# A nanobody against the ComFB protein of Methylococcaceae

The surface that this nanobody covered on its target, the late competence development protein ComFB from Methylococcaceae, was largely helical and mixed charged side chains with aliphatic and aromatic ones. None of these binders was made or assayed, and all structures and binding effects were computed.

Target sequence: MSNINNYYERLVVDQLWSMAQKSKEPLPQDFIDDVACLALNRLPACYVRSMVDKSSYITDQAYQEMENAVAEAINQAIEQVRLNPRGQRD

Starting nanobody: QVQLAESGGGLVQAGGSLRLSCAASGRTDDLGFMGWFRQAPGKERDFVAGIRWFGRTKYYADSVKGRFTITRDNYKNTLYLQMDSLKPEDTAVYYCKGVVLNLRPVSGEDVWGQGTLVTVSS

Backbone model:
């Protein structure tokens, strides 16, 4: 869908990649994918027609609130994955 | 595929200013981080400033805070670095870096420009 984007999807990918680069050991892809899925399901939808317009017009405060929401969703997703290792979740 | 092209380098006296540009082309919709690095002769490539391409978060190395300003124009796919109050220790080749991100699977690929030389004379 080249004309419809989810802004939270971009923010989640950005933070997960940053986390992966800071890790001393490579994070398993299944872990990253599980965390991304769980985090996105904890976030509201934020569909936009233009990522350029969204990133240009969003205020600093609104952006910071979204970044904080993404960080919290990722932290909760990581905790969920660690408490319920793959093979125990359905 | 993303290509990056820097411009705006040159010779400037200490205390002067320069503005660097980095034009991105190709599949830029997947850009995440964009930033500037520099390498002085005989030294490693050091981080200078960065920005989340579709966000508002900016990062600066301590050595340039208050003197350098990173900005972007997503409509022109161009990253800028305004360098003010230049010092001889800012002399280096400045490189533009982009990270191309993918969600499926989550991955990233570094892309570098060719570099542009900044020389600050005392």
């Amino acid at each position: 869908m080249s004309n419809i984007n989810n802004y939270y999807e971009r923010l989640v990918v950005d933070q997960l990649w940053s986390m992966a680069q800071k890790s001393k050991e490579p994070l398993p892809q299944d872990f990253i994918d599980d965390v991304a899925c769980l985090a996105l399901n904890r976030l509201p939808a934020c569909y936009v027609r233009s990522m350029v317009d969204k990133s240009s017009y969003i205020t600093d405060q609104a952006y910071q609130e979204m970044e904080n929401a993404v960080a919290e969703a990722i932290n909760q997703a990581i905790e969920q994955v660690r408490l319920n290792p793959r093979g125990q979740r359905d | 595929q993303v290509q990056l092209a820097e411009s705006g380098g040159g010779l400037v006296q200490a205390g002067g200013s320069l503005r660097l540009s980095c034009a991105a082309s190709g599949r830029t919709d997947d850009l995440g981080f964009m930033g500037w690095f520099r390498q002085a002769p005989g030294k490693e490539r050091d981080f200078v400033a960065g920005i989340r391409w579709f966000g508002r978060t900016k990062y600066y190395a301590d050595s340039v805070k208050g003197r350098f300003t990173i900005t972007r124009d997503n409509y022109k796919n161009t990253l800028y670095l305004q360098m003010d109050s230049l010092k001889p220790e800012d002399t280096a080749v400045y490189y533009c870096k982009g990270v191309v991100l993918n969600l499926r699977p989550v991955s990233g690929e570094d892309v570098w420009g060719q570099g542009t030389l900044v020389t600050v004379s005392s």

Residues are numbered sequentially along each chain, not by an antibody convention. At the start, the binder's CDR1 met target Arg10, and its CDR3 lay across target Val13, Trp17 and Ile32. CDR2 and nearby framework residues covered the target's Met51 to Tyr63 region. Each mutant carried one replacement in the template, meaning the best design up to that point.

1. R56T, in CDR2, lowered the predicted affinity. The binder's arginine had formed a salt bridge with target Asp60 and a hydrogen bond to the backbone of Ile58, while resting against Ile58, Asp60 and Tyr63. Threonine still touched Asp60 and Tyr63 but made neither bond, probably because it lacked the reach and the charge.

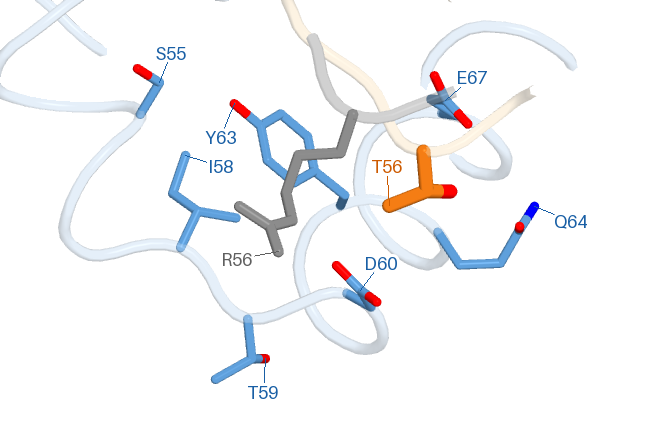
R56T near target Ile58, Asp60 and Tyr63, with the old side chain in gray, the new one in orange and target residues in blue. In every panel, a dashed line is a polar contact in that particular model; the description keeps to bonds found in a majority of the models.

2. The CDR2 mutant F54Q scored below the template. The phenylalanine had lain against target Met51, Val52 and Ser55. Glutamine kept a backbone hydrogen bond to target Tyr7 and added a hydrogen bond to Ser55, but gave up the packing. In this mutant the exchange appeared to be a poor one.

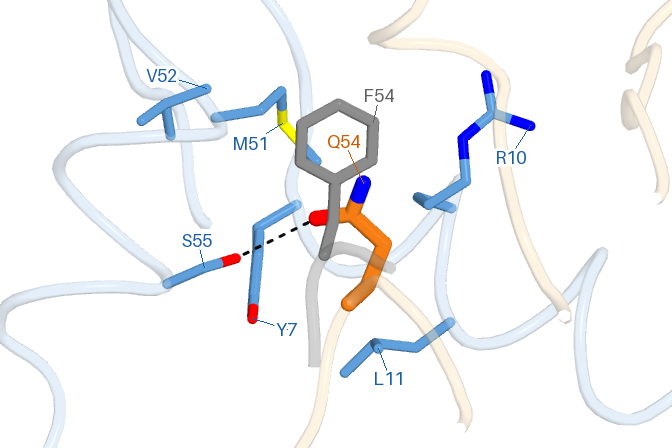
F54Q with target Tyr7, Met51, Val52 and Ser55.

3. L31I, in CDR1, was predicted to bind better and became the template. Leucine and isoleucine alike only grazed target Arg10, and elsewhere binder Asn74 lost a hydrogen bond to target Ser55. The contacts did not explain the gain, although a branch closer to the backbone may have influenced the shape of the loop.

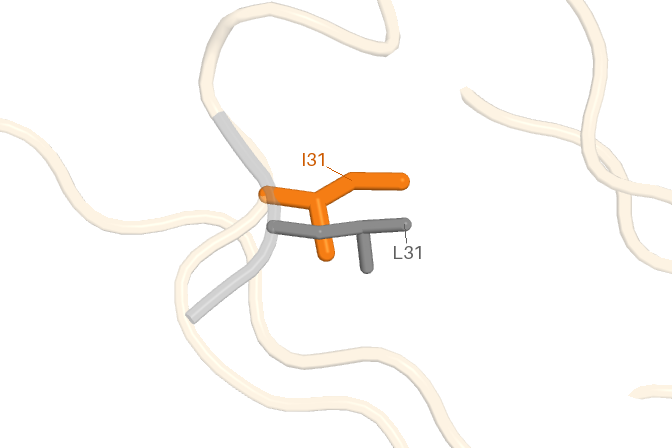
L31I, with no target residue close enough to be drawn.

4. With R52K, in CDR2, the predicted affinity was essentially unchanged, and the template stayed. The binder's arginine had lain against target Asp14 and paired with Glu67. Lysine formed salt bridges with both, which suggested that either long cation could serve between these acids.

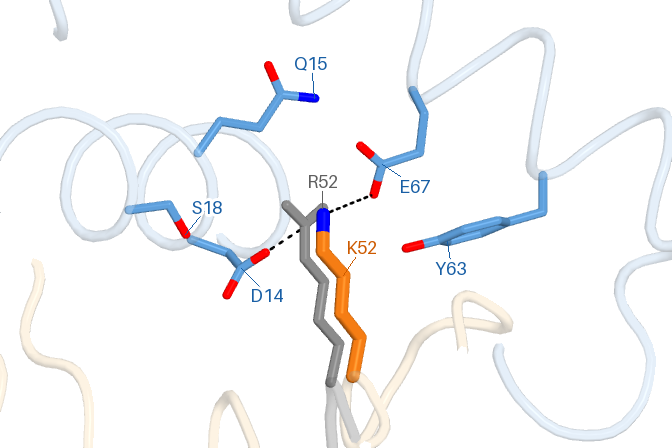
R52K with target Asp14 and Glu67.

5. I31E was inferior by the score. Glutamate made no lasting contact with the target, even though isoleucine had brushed the positively charged Arg10. Binder Arg52 switched partners from target Glu67 to Asp14, and binder Phe54 lost its backbone bond to target Tyr7. Such distant changes suggested an indirect effect through the loops.

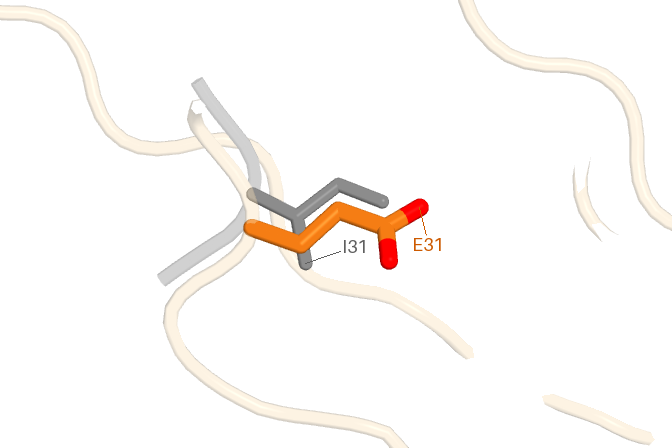
I31E, with no target residue near enough to appear.

6. Predicted affinity fell sharply with F54I. Isoleucine packed against target Tyr7, Arg10 and Met51, but the ring's contact with Val52 was gone, and the backbone hydrogen bond moved from Tyr7 to target Ser55. Keeping the position hydrophobic was evidently not enough, though these shifts hardly accounted for so large a loss.

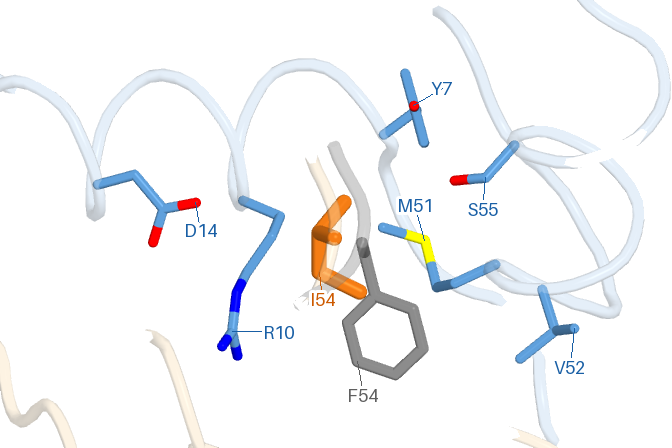
F54I with target Tyr7, Arg10, Met51, Val52 and Ser55.

7. G55M, in CDR2, was predicted to bind far worse. The binder's glycine had only skimmed target Tyr7, Ser55 and Tyr63, whereas methionine reached Leu11, Asp14 and Glu67. Binder Arg52 again traded Glu67 for Asp14. A nonpolar chain may have shielded the two carboxylates from water without offering them a partner.

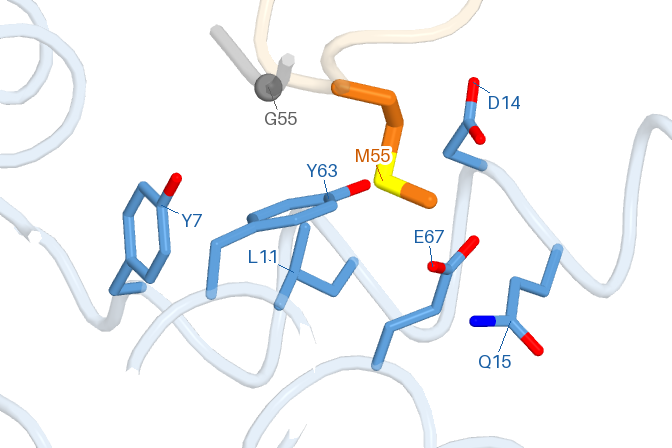
G55M with target Leu11, Asp14 and Glu67.

8. F33I, in CDR1, scored below the template. Phenylalanine had touched target Asp14 and Trp17, and isoleucine kept only the latter. In CDR3, binder Leu103 and Val106 lost contact with target Glu9 and Leu16, respectively. The bulk of an aromatic ring may have helped to support that neighboring loop.

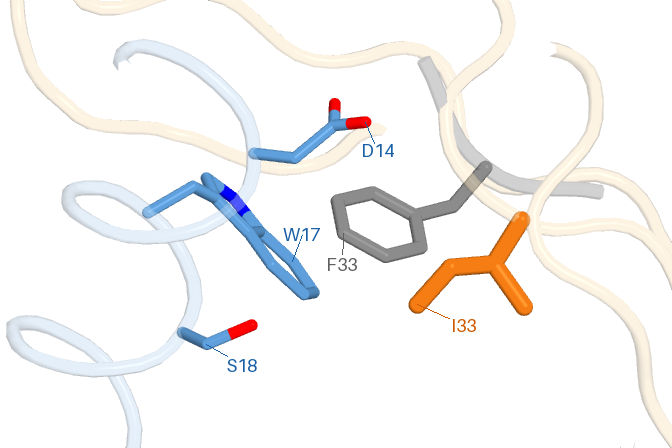
F33I with target Asp14 and Trp17.

9. F33W scored about level with the template and was not kept. Unlike phenylalanine, tryptophan held no steady contact with target Asp14 or Trp17. Since this cost nothing evident, those direct contacts probably mattered less than having a large ring at the position.

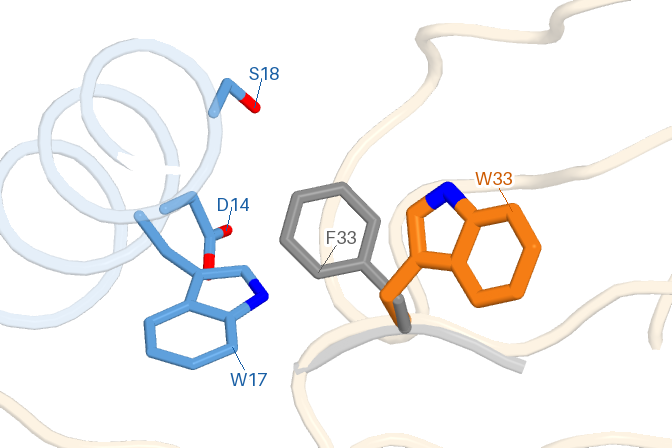
F33W with target Asp14 and Trp17.

10. F54V was far inferior by the score. No reliable binding pose emerged, so nothing could be said of what replaced the ring's contacts with target Met51, Val52 and Ser55. Like isoleucine, this branched hydrocarbon side chain was a poor substitute.

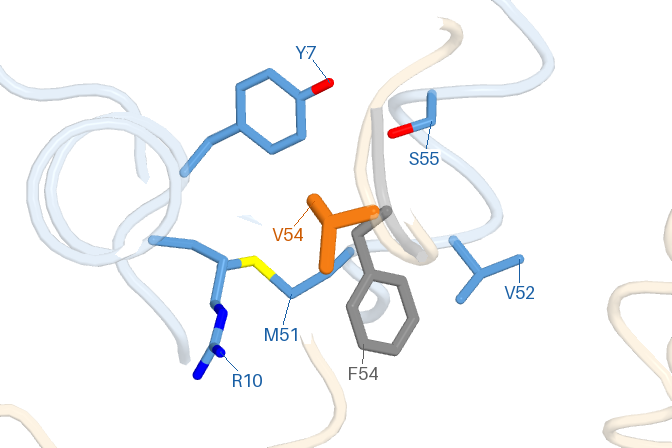
F54V with target Tyr7, Met51, Val52 and Ser55.

11. R52S caused a steep fall in predicted affinity, and its placement on the target was too uncertain to interpret. Serine was presumably too short to take over the arginine's contacts with target Asp14 and Glu67, and it could not form a salt bridge. Together with the tolerance of lysine, this pointed to a need for a long, positive side chain.

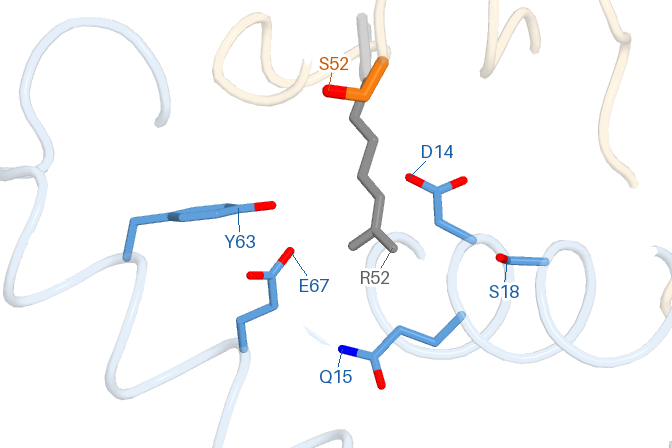
R52S with target Asp14 and Glu67.

12. L101F, in CDR3, was predicted to bind about as well as the template, which was retained. Leucine had packed against target Val13, Asp14 and Trp17, and the ring kept only the last two. Other CDR3 residues lost contacts while CDR2 and the framework gained some, so the changes may have cancelled.

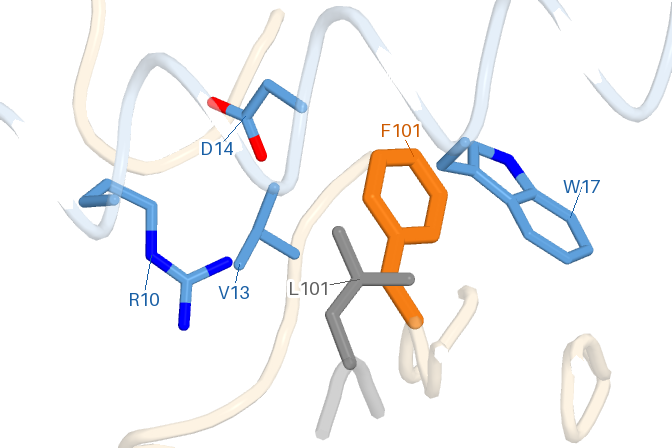
L101F with target Val13, Asp14 and Trp17.

13. G108W, also in CDR3, raised the predicted affinity and joined L31I in the template. Glycine had scarcely reached target Trp17, but the indole lay against Leu16, Trp17, Ala20 and Ile32. Covering this hydrophobic patch probably outweighed the contacts that binder Leu101, Leu103 and Val106 gave up.

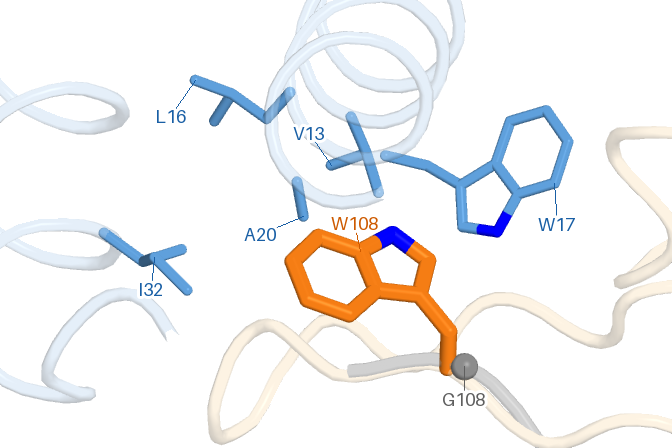
G108W with target Leu16, Trp17, Ala20 and Ile32.

14. G55R left the score much as it was and was not carried forward. Where glycine had made only glancing contacts, arginine formed a salt bridge with target Asp14 and hydrogen bonds with Leu11, Gln15 and Tyr63, and lay against Glu67. Its charge probably suited this acidic site better than methionine had in the earlier template. However, binder Phe54 lost its hold on target Tyr7 and Val52, which may have offset the new bonds.

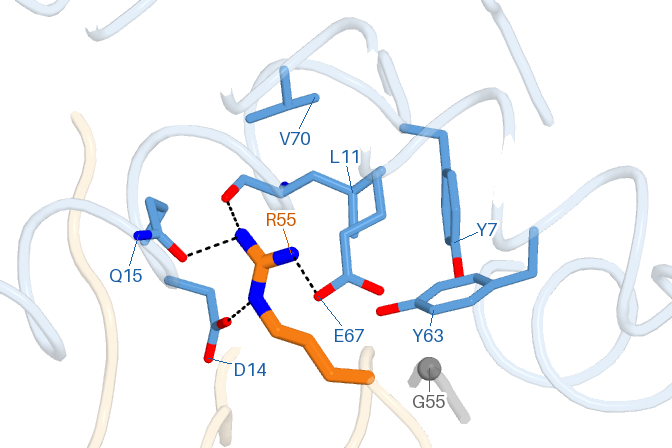
G55R with target Leu11, Asp14, Gln15, Tyr63 and Glu67.

15. F33W, now in the template containing Trp108, again made no real difference to the predicted affinity and was left out. This time both the old and the new ring rested on target Trp17. The larger one found no additional partner, consistent with the two being interchangeable.

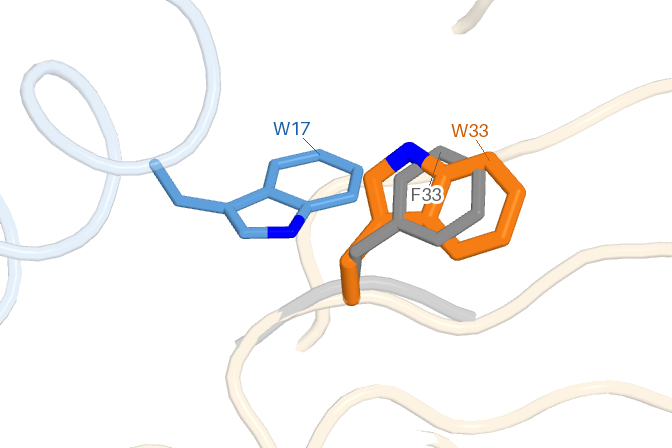
F33W with target Trp17.

16. The CDR1 mutant G32Y scored far below the template. Glycine had lain just within reach of target Asp14, whereas tyrosine pressed against Arg10 and Val13. Binder Asp30 lost its salt bridge to Arg10, and binder Leu103 and Pro105 lost contact with target Val13 and Gln29, respectively. The ring seemed to win its place by displacing established interactions.

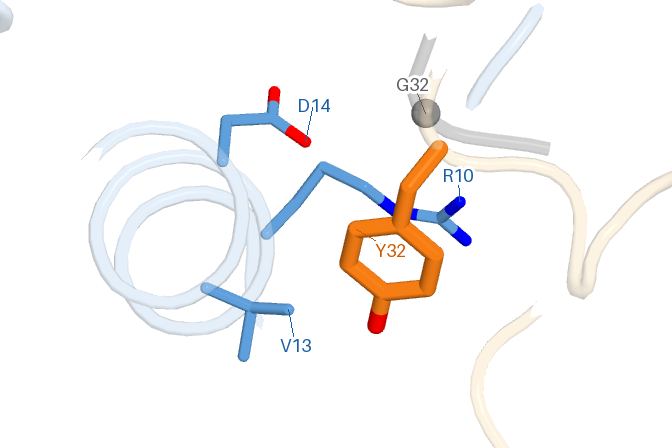
G32Y with target Arg10, Val13 and Asp14.

17. F54R was neither superior nor inferior by the score, and the template stood. Arginine made only marginal contact with target Tyr7, Val52, Ser55 and Tyr63, while binder Arg52 gained a salt bridge to target Asp14. The phenyl ring's packing therefore appeared dispensable, at least in this template.

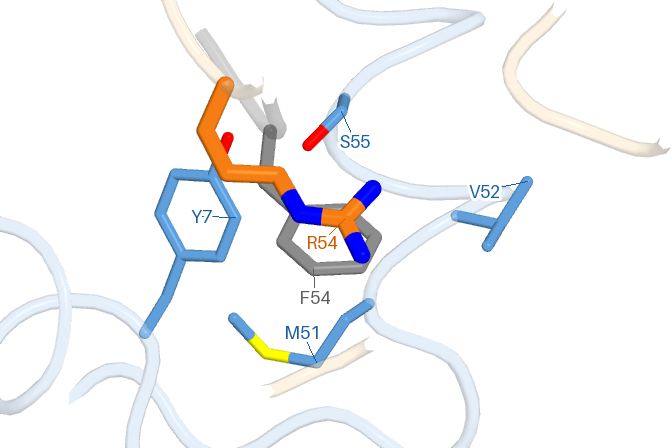
F54R with target Tyr7, Val52 and Ser55.

18. F54T was predicted to bind better and was adopted. Threonine lay against target Ser55 and Tyr63, giving up the ring's contacts with Met51 and Val52 and the backbone bond to Tyr7. Binder Trp53 now packed against target Tyr7 and Arg10, and binder Arg52 paired with target Asp14. The small polar residue may have let CDR2 settle differently. Size alone could not explain this, since the similarly shaped valine had fared badly, albeit before Trp108 was present.

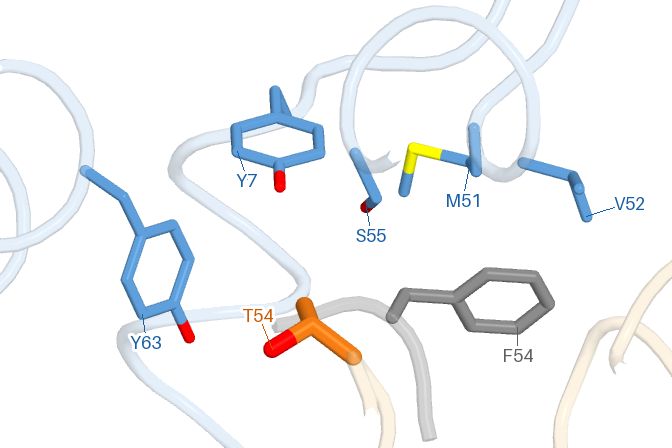
F54T with target Tyr7, Met51, Val52, Ser55 and Tyr63.

This last mutant, carrying L31I, G108W and F54T, was the best design overall. It scored far above the starting nanobody, and its interface was predicted with confidence.

Final nanobody: QVQLAESGGGLVQAGGSLRLSCAASGRTDDIGFMGWFRQAPGKERDFVAGIRWTGRTKYYADSVKGRFTITRDNYKNTLYLQMDSLKPEDTAVYYCKGVVLNLRPVSWEDVWGQGTLVTVSS

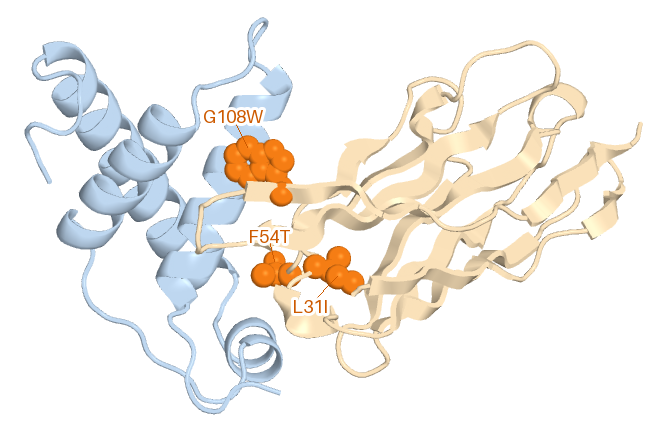
The whole final complex, with the target in pale blue, the binder in pale orange and the side chains that differ from the start as orange spheres.

The predictions favored a binder that covered the target's hydrophobic patch and met its acids with positive charge. Binder Trp108 supplied a broad ring for target Leu16, Trp17, Ala20 and Ile32, supported by nonpolar Val99, Leu101 and Val106. Binder position 52 needed arginine or lysine near target Asp14 and Glu67, and binder Arg56 suited target Asp60. In the final model, binder Asp30 also paired with target Arg10, binder Trp53 spanned target Tyr7 to Asp14 and reached Met51, and the framework's Asn74 and Tyr75 lay on target Val52, although none of these four was varied.

Elsewhere on the binder, the predictions favored isoleucine at 31, an aromatic ring at 33, glycine at 32, and glycine or arginine at 55. Threonine did best at 54, though that preference followed no simple rule and may have depended on the template. The replacements to avoid were short neutral residues at 52 or 56, valine, isoleucine or glutamine at 54, methionine at 55, glutamate at 31, tyrosine at 32 and isoleucine at 33. Added bulk improved the score where it covered the target's hydrophobic patch, but not where it displaced a salt bridge.